Target, DUF1987 domain-containing protein from Bacteroidales bacterium (possibly one domain of it): MKRKAPVSKDLIIEATRTTLGVEYLYSKGVLRLLGDSYPENAADFFQPLLQWVNEYVRVPHEQTTVEFRVKYFNTSSSRYIFQIMEILHVFEAQGNTVQVVWRSQGQDDDMLETWRELMDELEMVYTVESE
Starting binder, a 94-residue minibinder and the first working design: GEEARKELKEEMDALLDRIEERGDDDYYGPASPFMLQILIIMRMLDKIEEEEDEEKFRERLESIREKFEALKEEVEEEEEEEEEERRRRRRRSQ

In silico complex, binder last:
Amino acid sequence: MKRKAPVSKDLIIEATRTTLGVEYLYSKGVLRLLGDSYPENAADFFQPLLQWVNEYVRVPHEQTTVEFRVKYFNTSSSRYIFQIMEILHVFEAQGNTVQVVWRSQGQDDDMLETWRELMDELEMVYTVESE
Amino acid sequence: GEEARKELKEEMDALLDRIEERGDDDYYGPASPFMLQILIIMRMLDKIEEEEDEEKFRERLESIREKFEALKEEVEEEEEEEEEERRRRRRRSQ
Repeated sequence: MKRKAPVSKDLIIEATRTTLGVEYLYSKGVLRLLGDSYPENAADFFQPLLQWVNEYVRVPHEQTTVEFRVKYFNTSSSRYIFQIMEILHVFEAQGNTVQVVWRSQGQDDDMLETWRELMDELEMVYTVESE
Repeated sequence: GEEARKELKEEMDALLDRIEERGDDDYYGPASPFMLQILIIMRMLDKIEEEEDEEKFRERLESIREKFEALKEEVEEEEEEEEEERRRRRRRSQ
């Protein structure tokens, strides 16, 4: 194991114009992404998130809430978001409680339809909420 | 059968490469769902390896082929639109 669990378990990254805000709150079981994603180096941005999620699912909170308040994510971000959801799919399939929420922010719904297709393919239950 | 699945996988890998090459981080237009769409379809294809019922295998493969062809047409249409727009800009700038 490369990482030790007890230092700080939360991963909080402030959103920028081009990169997602991240609120991964270990003790509450909340995994929230917000904003837009078209980072110049998607690997640098997303690898810490993948590492965090892989650690989280080993010793999870009793209930896990995954929230997307996202308007857009580009091609390279899509690869990593797909990978994150695959980890969470396996986690749910192992009998863990996962609630997935997409918070729609209006009429920018193009990514929402493809995201629904991903949730359907993963057989994960989700809700879409306004505002 | 199995050879058809392998051929489809190779075609999907090629389209994925095209999407990656053209799908740079040029966001400034409409959302670009192609990467998620191809990844979803490729996952569907990977899953049918576990299907032991030959009839169900064939049906699932055929459905996946249809989804792939539809996506491929969408990607090709967008590439043609981009090429035509480049030609228009070139003519105007001369």

Every structure and binding effect below comes from computation; none has been measured.

### Candidate 1: E20D + Y27P + E85R

Problem: Does E20D + Y27P + E85R make the binder–target association less stable?

Solution: No, predicted stability is about the same, and the working design stays as it is. In helix 1, Asp20 keeps the salt bridge that Glu20 makes with the target's Arg79, as its like charge allows. In the loop, Tyr27 lies against target Tyr38 and Tyr72; Pro27 loses that packing, but its backbone hydrogen-bonds to Tyr72. Residue 85, in helix 3, has no steady target contact either way.

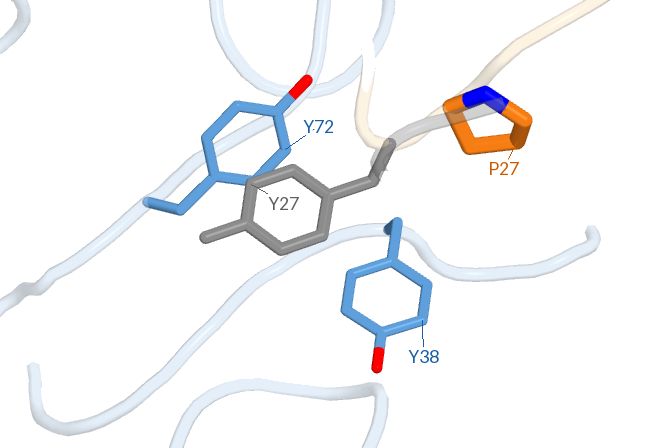
Y27P, with the old side chain in gray, the new one in orange, and target residues Tyr38 and Tyr72 in blue. The close-ups each come from a single predicted structure, whose polar contacts are dashed; the discussion ignores those that don't recur across predictions.

### Candidate 2: I40V

Problem: Please say whether the I40V candidate loses or gains affinity relative to the working design.

Solution: It is predicted to lose affinity, so Ile40 stays. This helix 2 residue rests against the target's Glu117, Leu118 and Glu121, and Val40 meets the same three. The likely reason is size: valine is one carbon smaller and offers less nonpolar surface to the same neighbours.

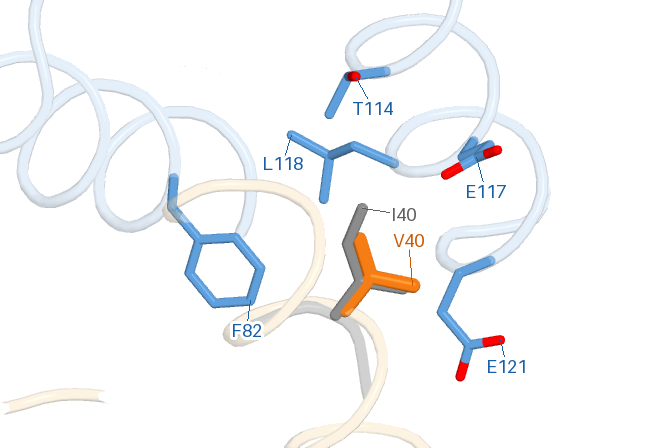
I40V, drawn with target residues Phe82, Thr114, Glu117, Leu118 and Glu121.

### Candidate 3: E73A

Problem: In the computational model, does E73A tighten or loosen the complex with the target?

Solution: Neither; the modelled complex holds about as well as before, and Glu73 is kept. Position 73 is in helix 3 and has no steady target contact as glutamate or as alanine. Removing a charge here probably matters little because nothing on the target is there to meet it. Binder Tyr27 does lose its packing on target Tyr38, without a visible cost.

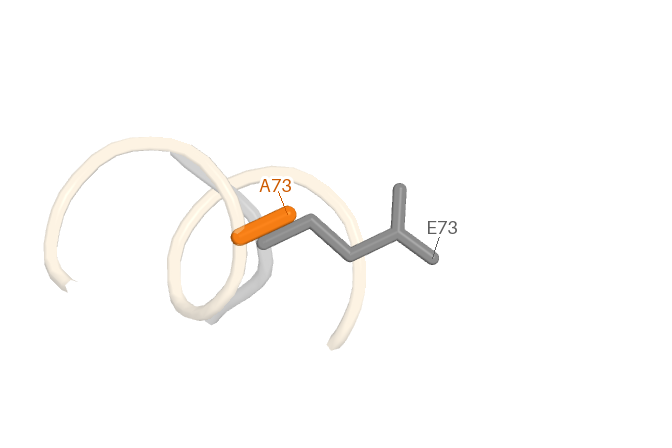
E73A; no target residue is close enough to be drawn.

### Candidate 4: L16M + E20K + M35R

Problem: Comment on whether L16M + E20K + M35R favours or disfavours binding to the target.

Solution: It disfavours binding by a large margin, according to the prediction, and is dropped. In the working design, Leu16 just reaches target Arg79, Glu20 forms a salt bridge with it, and Met35 in helix 2 sits on Thr75 and Ser78. The candidate's interface cannot be placed reliably, so its new contacts are unknown. One plausible factor is charge: Lys20 and Arg35 both bring positive charge close to the positive Arg79. The three replacements cannot be judged separately.

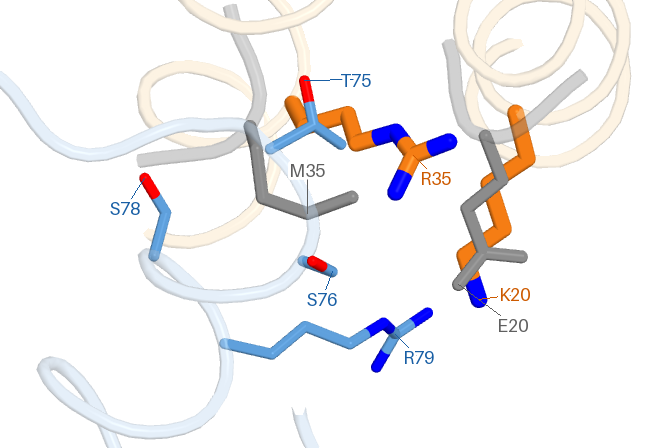
M35R and E20K, with the candidate laid onto the earlier design's pose, beside target residues Thr75, Ser76, Ser78 and Arg79.

### Candidate 5: D25R + Y27S + R43Y

Problem: Does D25R + Y27S + R43Y make the binder–target association less stable?

Solution: Yes, the association is predicted to become less stable, and none of the three is adopted. Arg43, in helix 2, normally does several jobs at once: it lies against target Phe82 and Leu122, forms salt bridges with Glu86 and Glu121, and hydrogen-bonds to His89 and to the backbone of Glu121. Tyr43 keeps only packing, on Phe82, Glu121 and Leu122. An uncharged ring cannot replace the salt bridges, which may explain much of the loss. Ser27 also gives up most of Tyr27's contact, while residue 25 has no steady contact before or after.

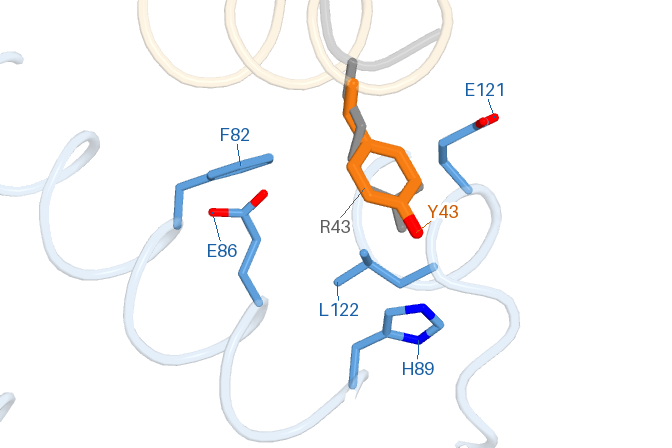
R43Y, drawn with target residues Phe82, Glu86, His89, Glu121 and Leu122.

### Candidate 6: E20Q + R43D + M44K

Problem: Does the E20Q + R43D + M44K candidate gain or lose affinity against the working design?

Solution: It loses affinity, and the predicted drop is large; the working design is unchanged. Before the change, Glu20 pairs with target Arg79, Arg43 with Glu86 and Glu121, and Met44 lies against Glu121. No trustworthy position emerges for the new side chains. Asp43 would put negative charge where the target is already acidic, a likely source of repulsion, though the other two replacements may contribute.

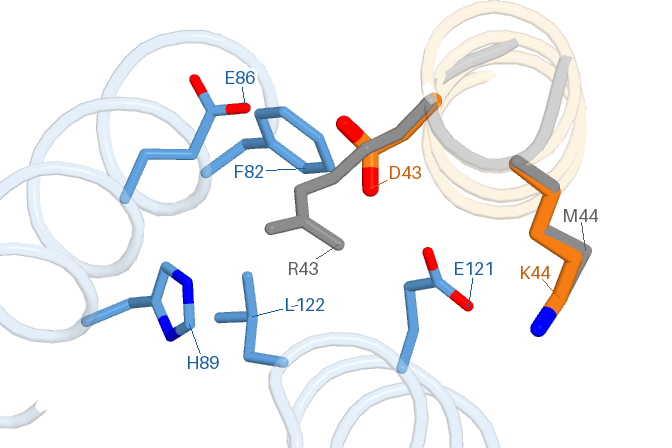
R43D and M44K, with the candidate laid onto the earlier design's pose, beside target residues Phe82, Glu86, His89, Glu121 and Leu122.

### Candidate 7: D25E + Y27E + Q37K

Problem: Is the modelled complex tightened or loosened by D25E + Y27E + Q37K?

Solution: Neither; the model rates it about level with the working design, which stays in place. Glu27 loses Tyr27's packing on target Tyr38 and Tyr72 altogether. Lys37, in helix 2, keeps the light touch on Thr114 and Glu117 that Gln37 has, and residue 25 remains without steady contact. The aromatic contact at position 27 therefore seems dispensable, unless another replacement in the set offsets its loss.

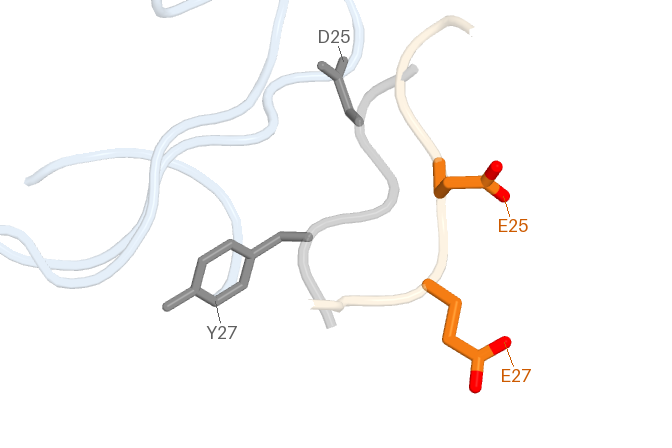
Y27E and D25E, with the old binder laid onto the new pose; no target residue is close enough to be drawn.

### Candidate 8: L16P

Problem: Comment on whether L16P favours binding to the target or disfavours it.

Solution: It is predicted to disfavour binding, so Leu16 remains. Both residues only lightly touch target Arg79. Elsewhere, binder Ser32 gains a hydrogen bond to target Ser78, while Arg43 loses the one to the backbone of Glu121. The cause may lie within the binder: position 16 is in helix 1, and proline fits poorly inside a helix.

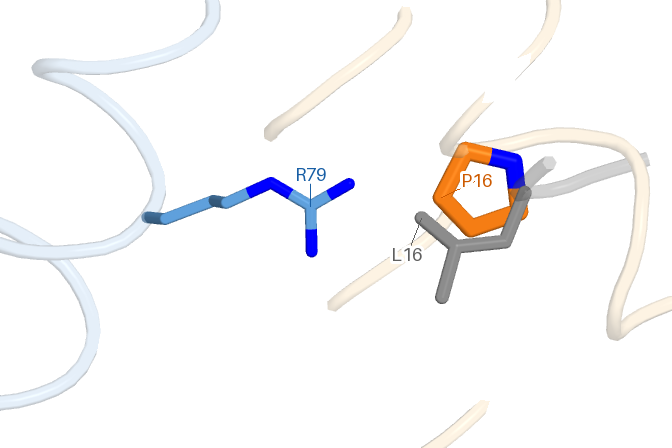
L16P, drawn with target residue Arg79.

### Candidate 9: E20Y + L39M + K47R

Problem: Does E20Y + L39M + K47R leave the binder–target association less stable?

Solution: Yes, much less stable by prediction, and the set is rejected. It replaces three helix residues that touch the target: Glu20, paired with Arg79; Leu39, resting on Phe82; and Lys47, paired with Glu121. The new arrangement is not predicted with confidence. Tyr20 cannot supply the negative charge that Glu20 offers Arg79, but that alone need not account for so large a drop, and the shares of the other two are unknown.

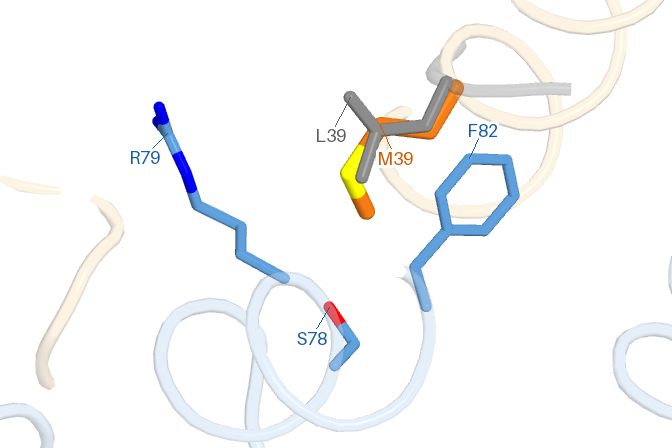
L39M, drawn with target residues Ser78, Arg79 and Phe82.

### Candidate 10: G29N

Problem: Relative to the working design, does the G29N candidate lose or gain affinity?

Solution: It loses affinity, with a large predicted drop, and Gly29 is kept. The contacts do not explain this. Residue 29 is in the loop before helix 2 and has no steady target contact as glycine or asparagine; Leu16 even gains packing on target Arg79. Perhaps the loop needs glycine's small size and flexibility, but that is only an inference.

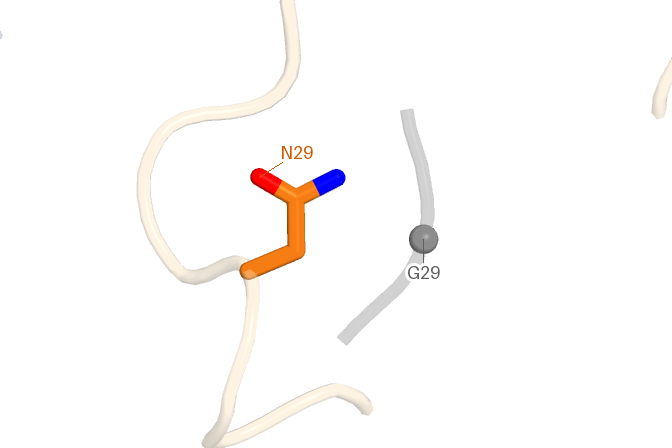
G29N, with the old binder laid onto the new pose; no target residue is close enough to be drawn.

### Candidate 11: E20D + L39F + R43A

Problem: Does E20D + L39F + R43A tighten the modelled complex or loosen it?

Solution: It loosens the complex greatly in the model, and the working design carries on unaltered. Asp20 keeps the charge of Glu20, and Phe39 is still nonpolar, though bulkier than the Leu39 that rests on target Phe82. Ala43 is the most drastic change, with neither the charge nor the reach to replace Arg43's bonds to Glu86, His89 and Glu121. That makes it a reasonable suspect, but the new contacts are too uncertain to settle the matter.

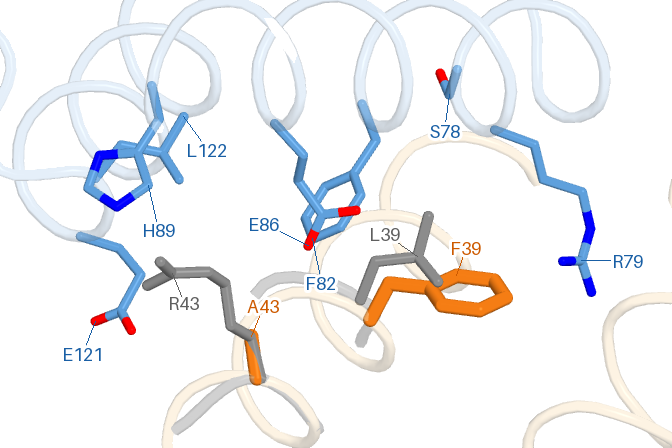
R43A and L39F, with the candidate laid onto the earlier design's pose, beside target residues Ser78, Arg79, Phe82, Glu86, His89, Glu121 and Leu122.

### Candidate 12: S32G

Problem: Comment on whether S32G favours or disfavours binding.

Solution: It favours binding, the prediction says, and S32G is carried forward. Ser32, near the start of helix 2, only grazes target Tyr72, Thr75 and Met111. Gly32 instead makes a backbone hydrogen bond to Tyr72, perhaps because losing the side chain lets the two come closer. Nearby, Tyr28 gains hydrogen bonds to target Asp36 and, through its backbone, to Tyr38, and Leu16 packs against Arg79. In exchange, Leu36 leaves Phe73 and Arg43 loses its bond to the backbone of Glu121.

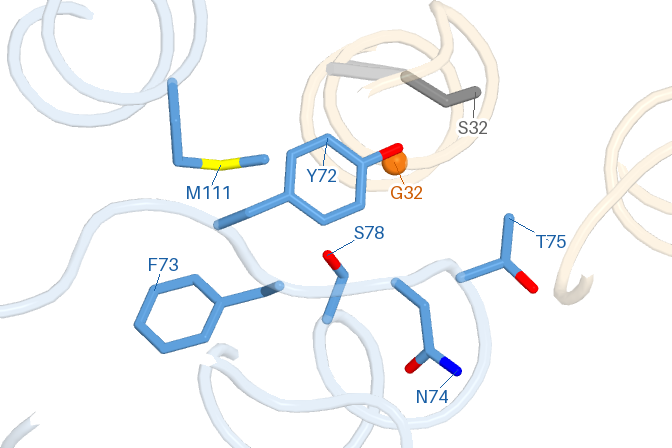
S32G, drawn with target residues Tyr72, Phe73, Asn74, Thr75, Ser78 and Met111.

### Candidate 13: Y28G + P30K + A31G

Problem: With Gly32 in place, does Y28G + P30K + A31G make the association less stable?

Solution: No, the association is predicted to become more stable, and all three replacements join the working design. Gly28 gives up everything Tyr28 does with target Asp36, Tyr38 and Tyr72. Ala31 only brushes Tyr72 and Thr75, whereas Gly31 makes backbone hydrogen bonds to both, possibly because it is less bulky. Lys30 now also comes near Asp110, which carries the opposite charge. Arg43 recovers its bond to the backbone of Glu121, while Leu16 and Tyr27 lose their packing on Arg79 and Tyr38. Which replacement helps most is unresolved.

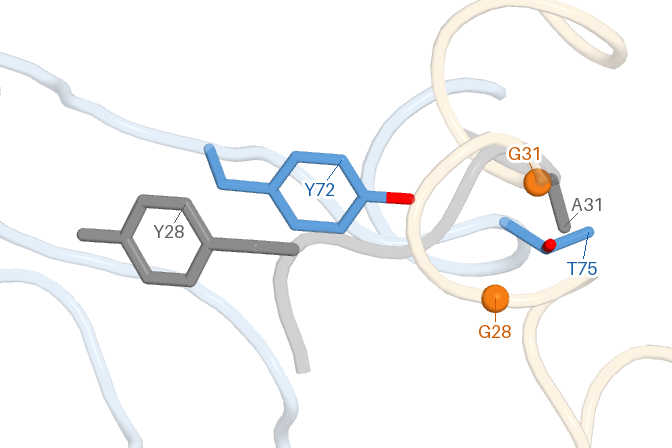
Y28G and A31G, with the old binder laid onto the new pose, beside target residues Tyr72 and Thr75.

### Candidate 14: K30F + P33H + R43K

Problem: Does the K30F + P33H + R43K candidate gain affinity over the working design, or lose it?

Solution: It loses affinity in the prediction, and Lys30, Pro33 and Arg43 all stay. Lys43 retains the salt bridge with target Glu86 but none of Arg43's other contacts. His33 touches only Thr114, where Pro33 also lies against Tyr72, Asp110 and Met111. Phe30 has no steady contact, and both Gly31 and Gly32 lose their backbone bonds to Tyr72. Lysine matches arginine's charge, but it seems unable to do all of arginine's work here. The trio does not show how much each change costs.

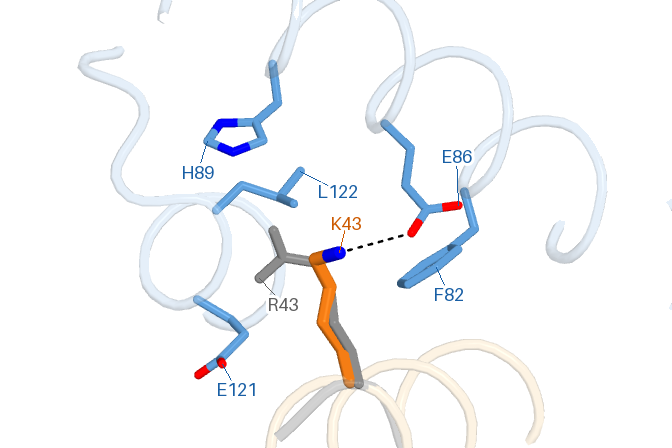
R43K, drawn with target residues Phe82, Glu86, His89, Glu121 and Leu122.

### Candidate 15: Q37K

Problem: Does Q37K, on its own, tighten or loosen the modelled complex?

Solution: Neither; the modelled binding is about the same, and Gln37 is retained. Both side chains lie against target Thr114, and Leu36 regains packing on Phe73. The added positive charge finds no salt bridge, which may be why it brings no clear benefit.

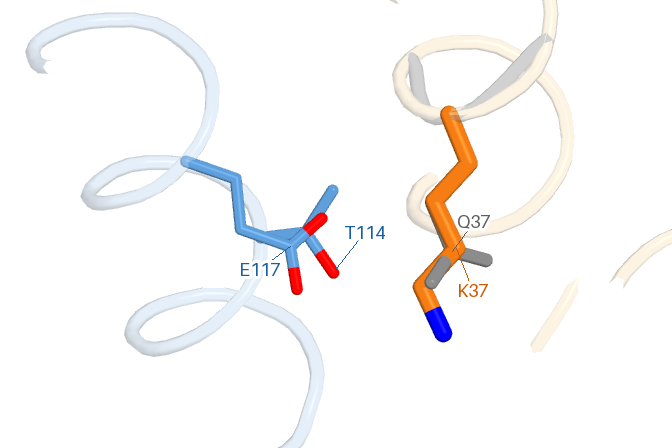
Q37K, drawn with target residues Thr114 and Glu117.

### Candidate 16: E20A

Problem: Does E20A favour binding to the target, or disfavour it?

Solution: It does neither, as far as the prediction can tell, and Glu20 remains. Ala20 loses the salt bridge with target Arg79 and only skims Thr75 and Arg79, and Gln37 lets go of Thr114. A salt bridge that can vanish at no clear cost probably contributes little overall.

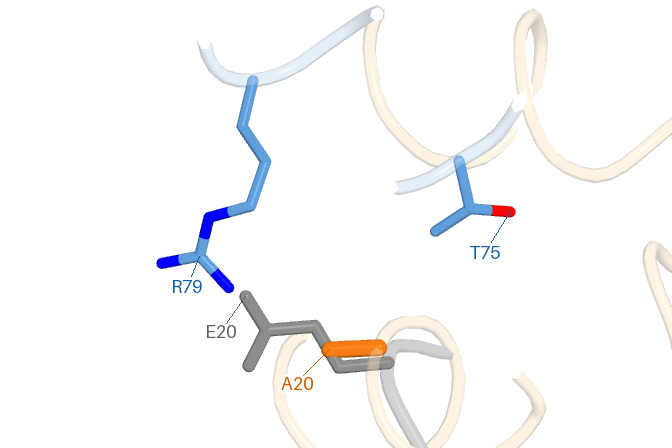
E20A, drawn with target residues Thr75 and Arg79.

### Candidate 17: G32I + L36F + K47R

Problem: Is the association less stable with G32I + L36F + K47R?

Solution: Yes, far less stable in the prediction, and the set is discarded. Ile32 gains packing on target Phe73, Asn74, Thr75, Ser78 and Thr114, but Gly32's backbone bonds to Tyr72 and Ser78 disappear, as do Gly31's to Tyr72 and Thr75. Phe36 gains Phe73 and Leu118 but leaves Met111 and Thr114. Arg47 loses Lys47's salt bridge with Glu121 despite having the same charge. The bulk of Ile32 may push the backbone away from Tyr72, though the other two replacements could also do harm.

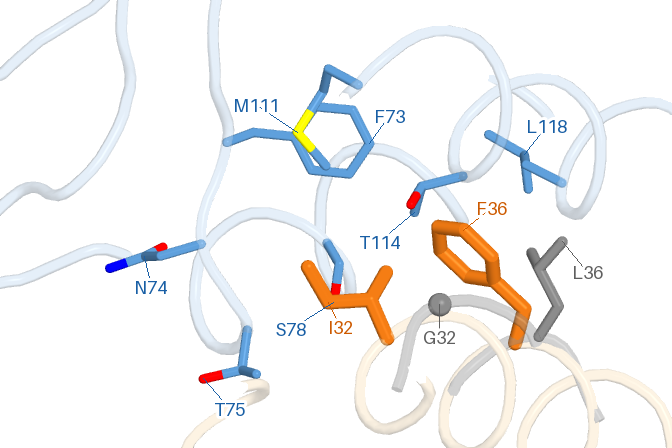
G32I and L36F, with the old binder laid onto the new pose, beside target residues Phe73, Asn74, Thr75, Ser78, Met111, Thr114 and Leu118.

### Candidate 18: I19V + L39A + R43K

Problem: Does the I19V + L39A + R43K candidate lose or gain affinity relative to the working design?

Solution: It loses affinity, by a wide predicted margin, so nothing changes. Ala39 still touches target Phe82 but no longer Arg79. Lys43 keeps Glu86 and lies against Glu121, without the salt bridge to Glu121 or the bond to His89. Val19, in helix 1, skims Thr75 just as Ile19 does. Met35 and Leu36 also lose contacts, with Ser78 and Phe82 respectively. Less nonpolar surface at position 39 and fewer polar bonds at 43 probably both weigh against it, in unknown proportion.

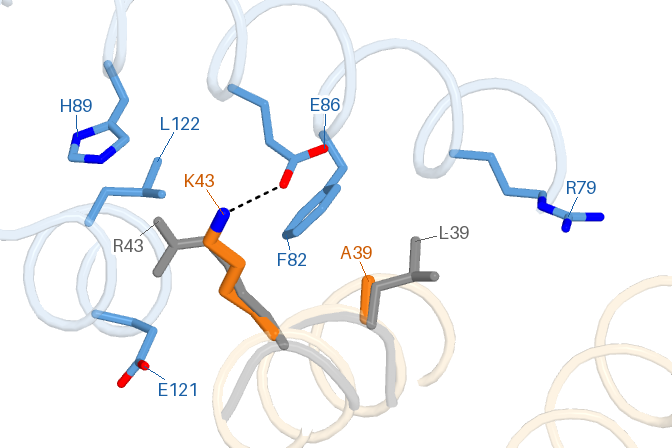
R43K and L39A, drawn with target residues Arg79, Phe82, Glu86, His89, Glu121 and Leu122.

### The final design

The best design overall is the one from candidate 13, which is the start plus S32G + Y28G + P30K + A31G. It is predicted to bind far better than the start.

Final binder: GEEARKELKEEMDALLDRIEERGDDDYGGKGGPFMLQILIIMRMLDKIEEEEDEEKFRERLESIREKFEALKEEVEEEEEEEEEERRRRRRRSQ

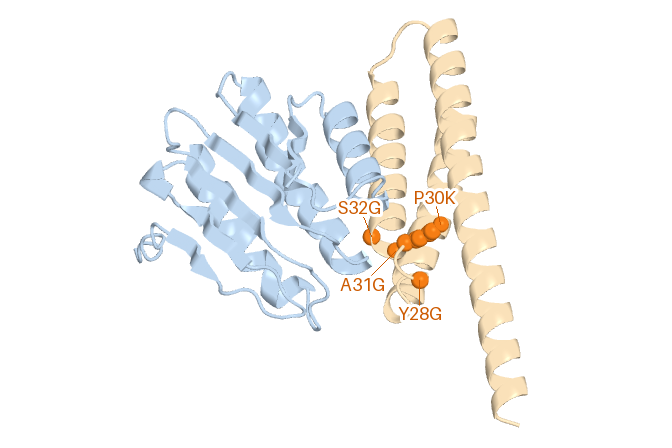
The whole final complex, target in pale blue and binder in pale orange, with side chains that differ from the start as orange spheres.

### What this target wants from a binder

The predictions favor a second helix that carries most of the interface. At its start, near target Tyr72 and Thr75, they favor glycine: S32G helps alone, and A31G helps as part of a set. Bulk at 32 is best avoided, with the caution that Ile32 is tried only in company. Gly29, in the loop just before, also looks worth keeping.

Further along, nonpolar side chains suit positions 35, 36, 39 and 40, which face a surface that includes Phe82 and Leu118. Ile40 is the clearest case, since even valine costs affinity by itself. Position 43 calls for arginine, between Glu86 and Glu121: every set that replaces it, with Tyr, Asp, Ala or Lys, is predicted to do worse, though it is never tested alone. Lys47 also pairs with Glu121, and both sets containing Arg47 fare much worse, again without isolating it.

Other positions are more forgiving. Glu20 can become alanine and Gln37 lysine with little predicted change, and Tyr27 appears replaceable. In helix 1, proline at 16 is best avoided. Finally, contact gained is no guarantee: Ile32 touches more of the target than Gly32, in a candidate predicted to bind far worse.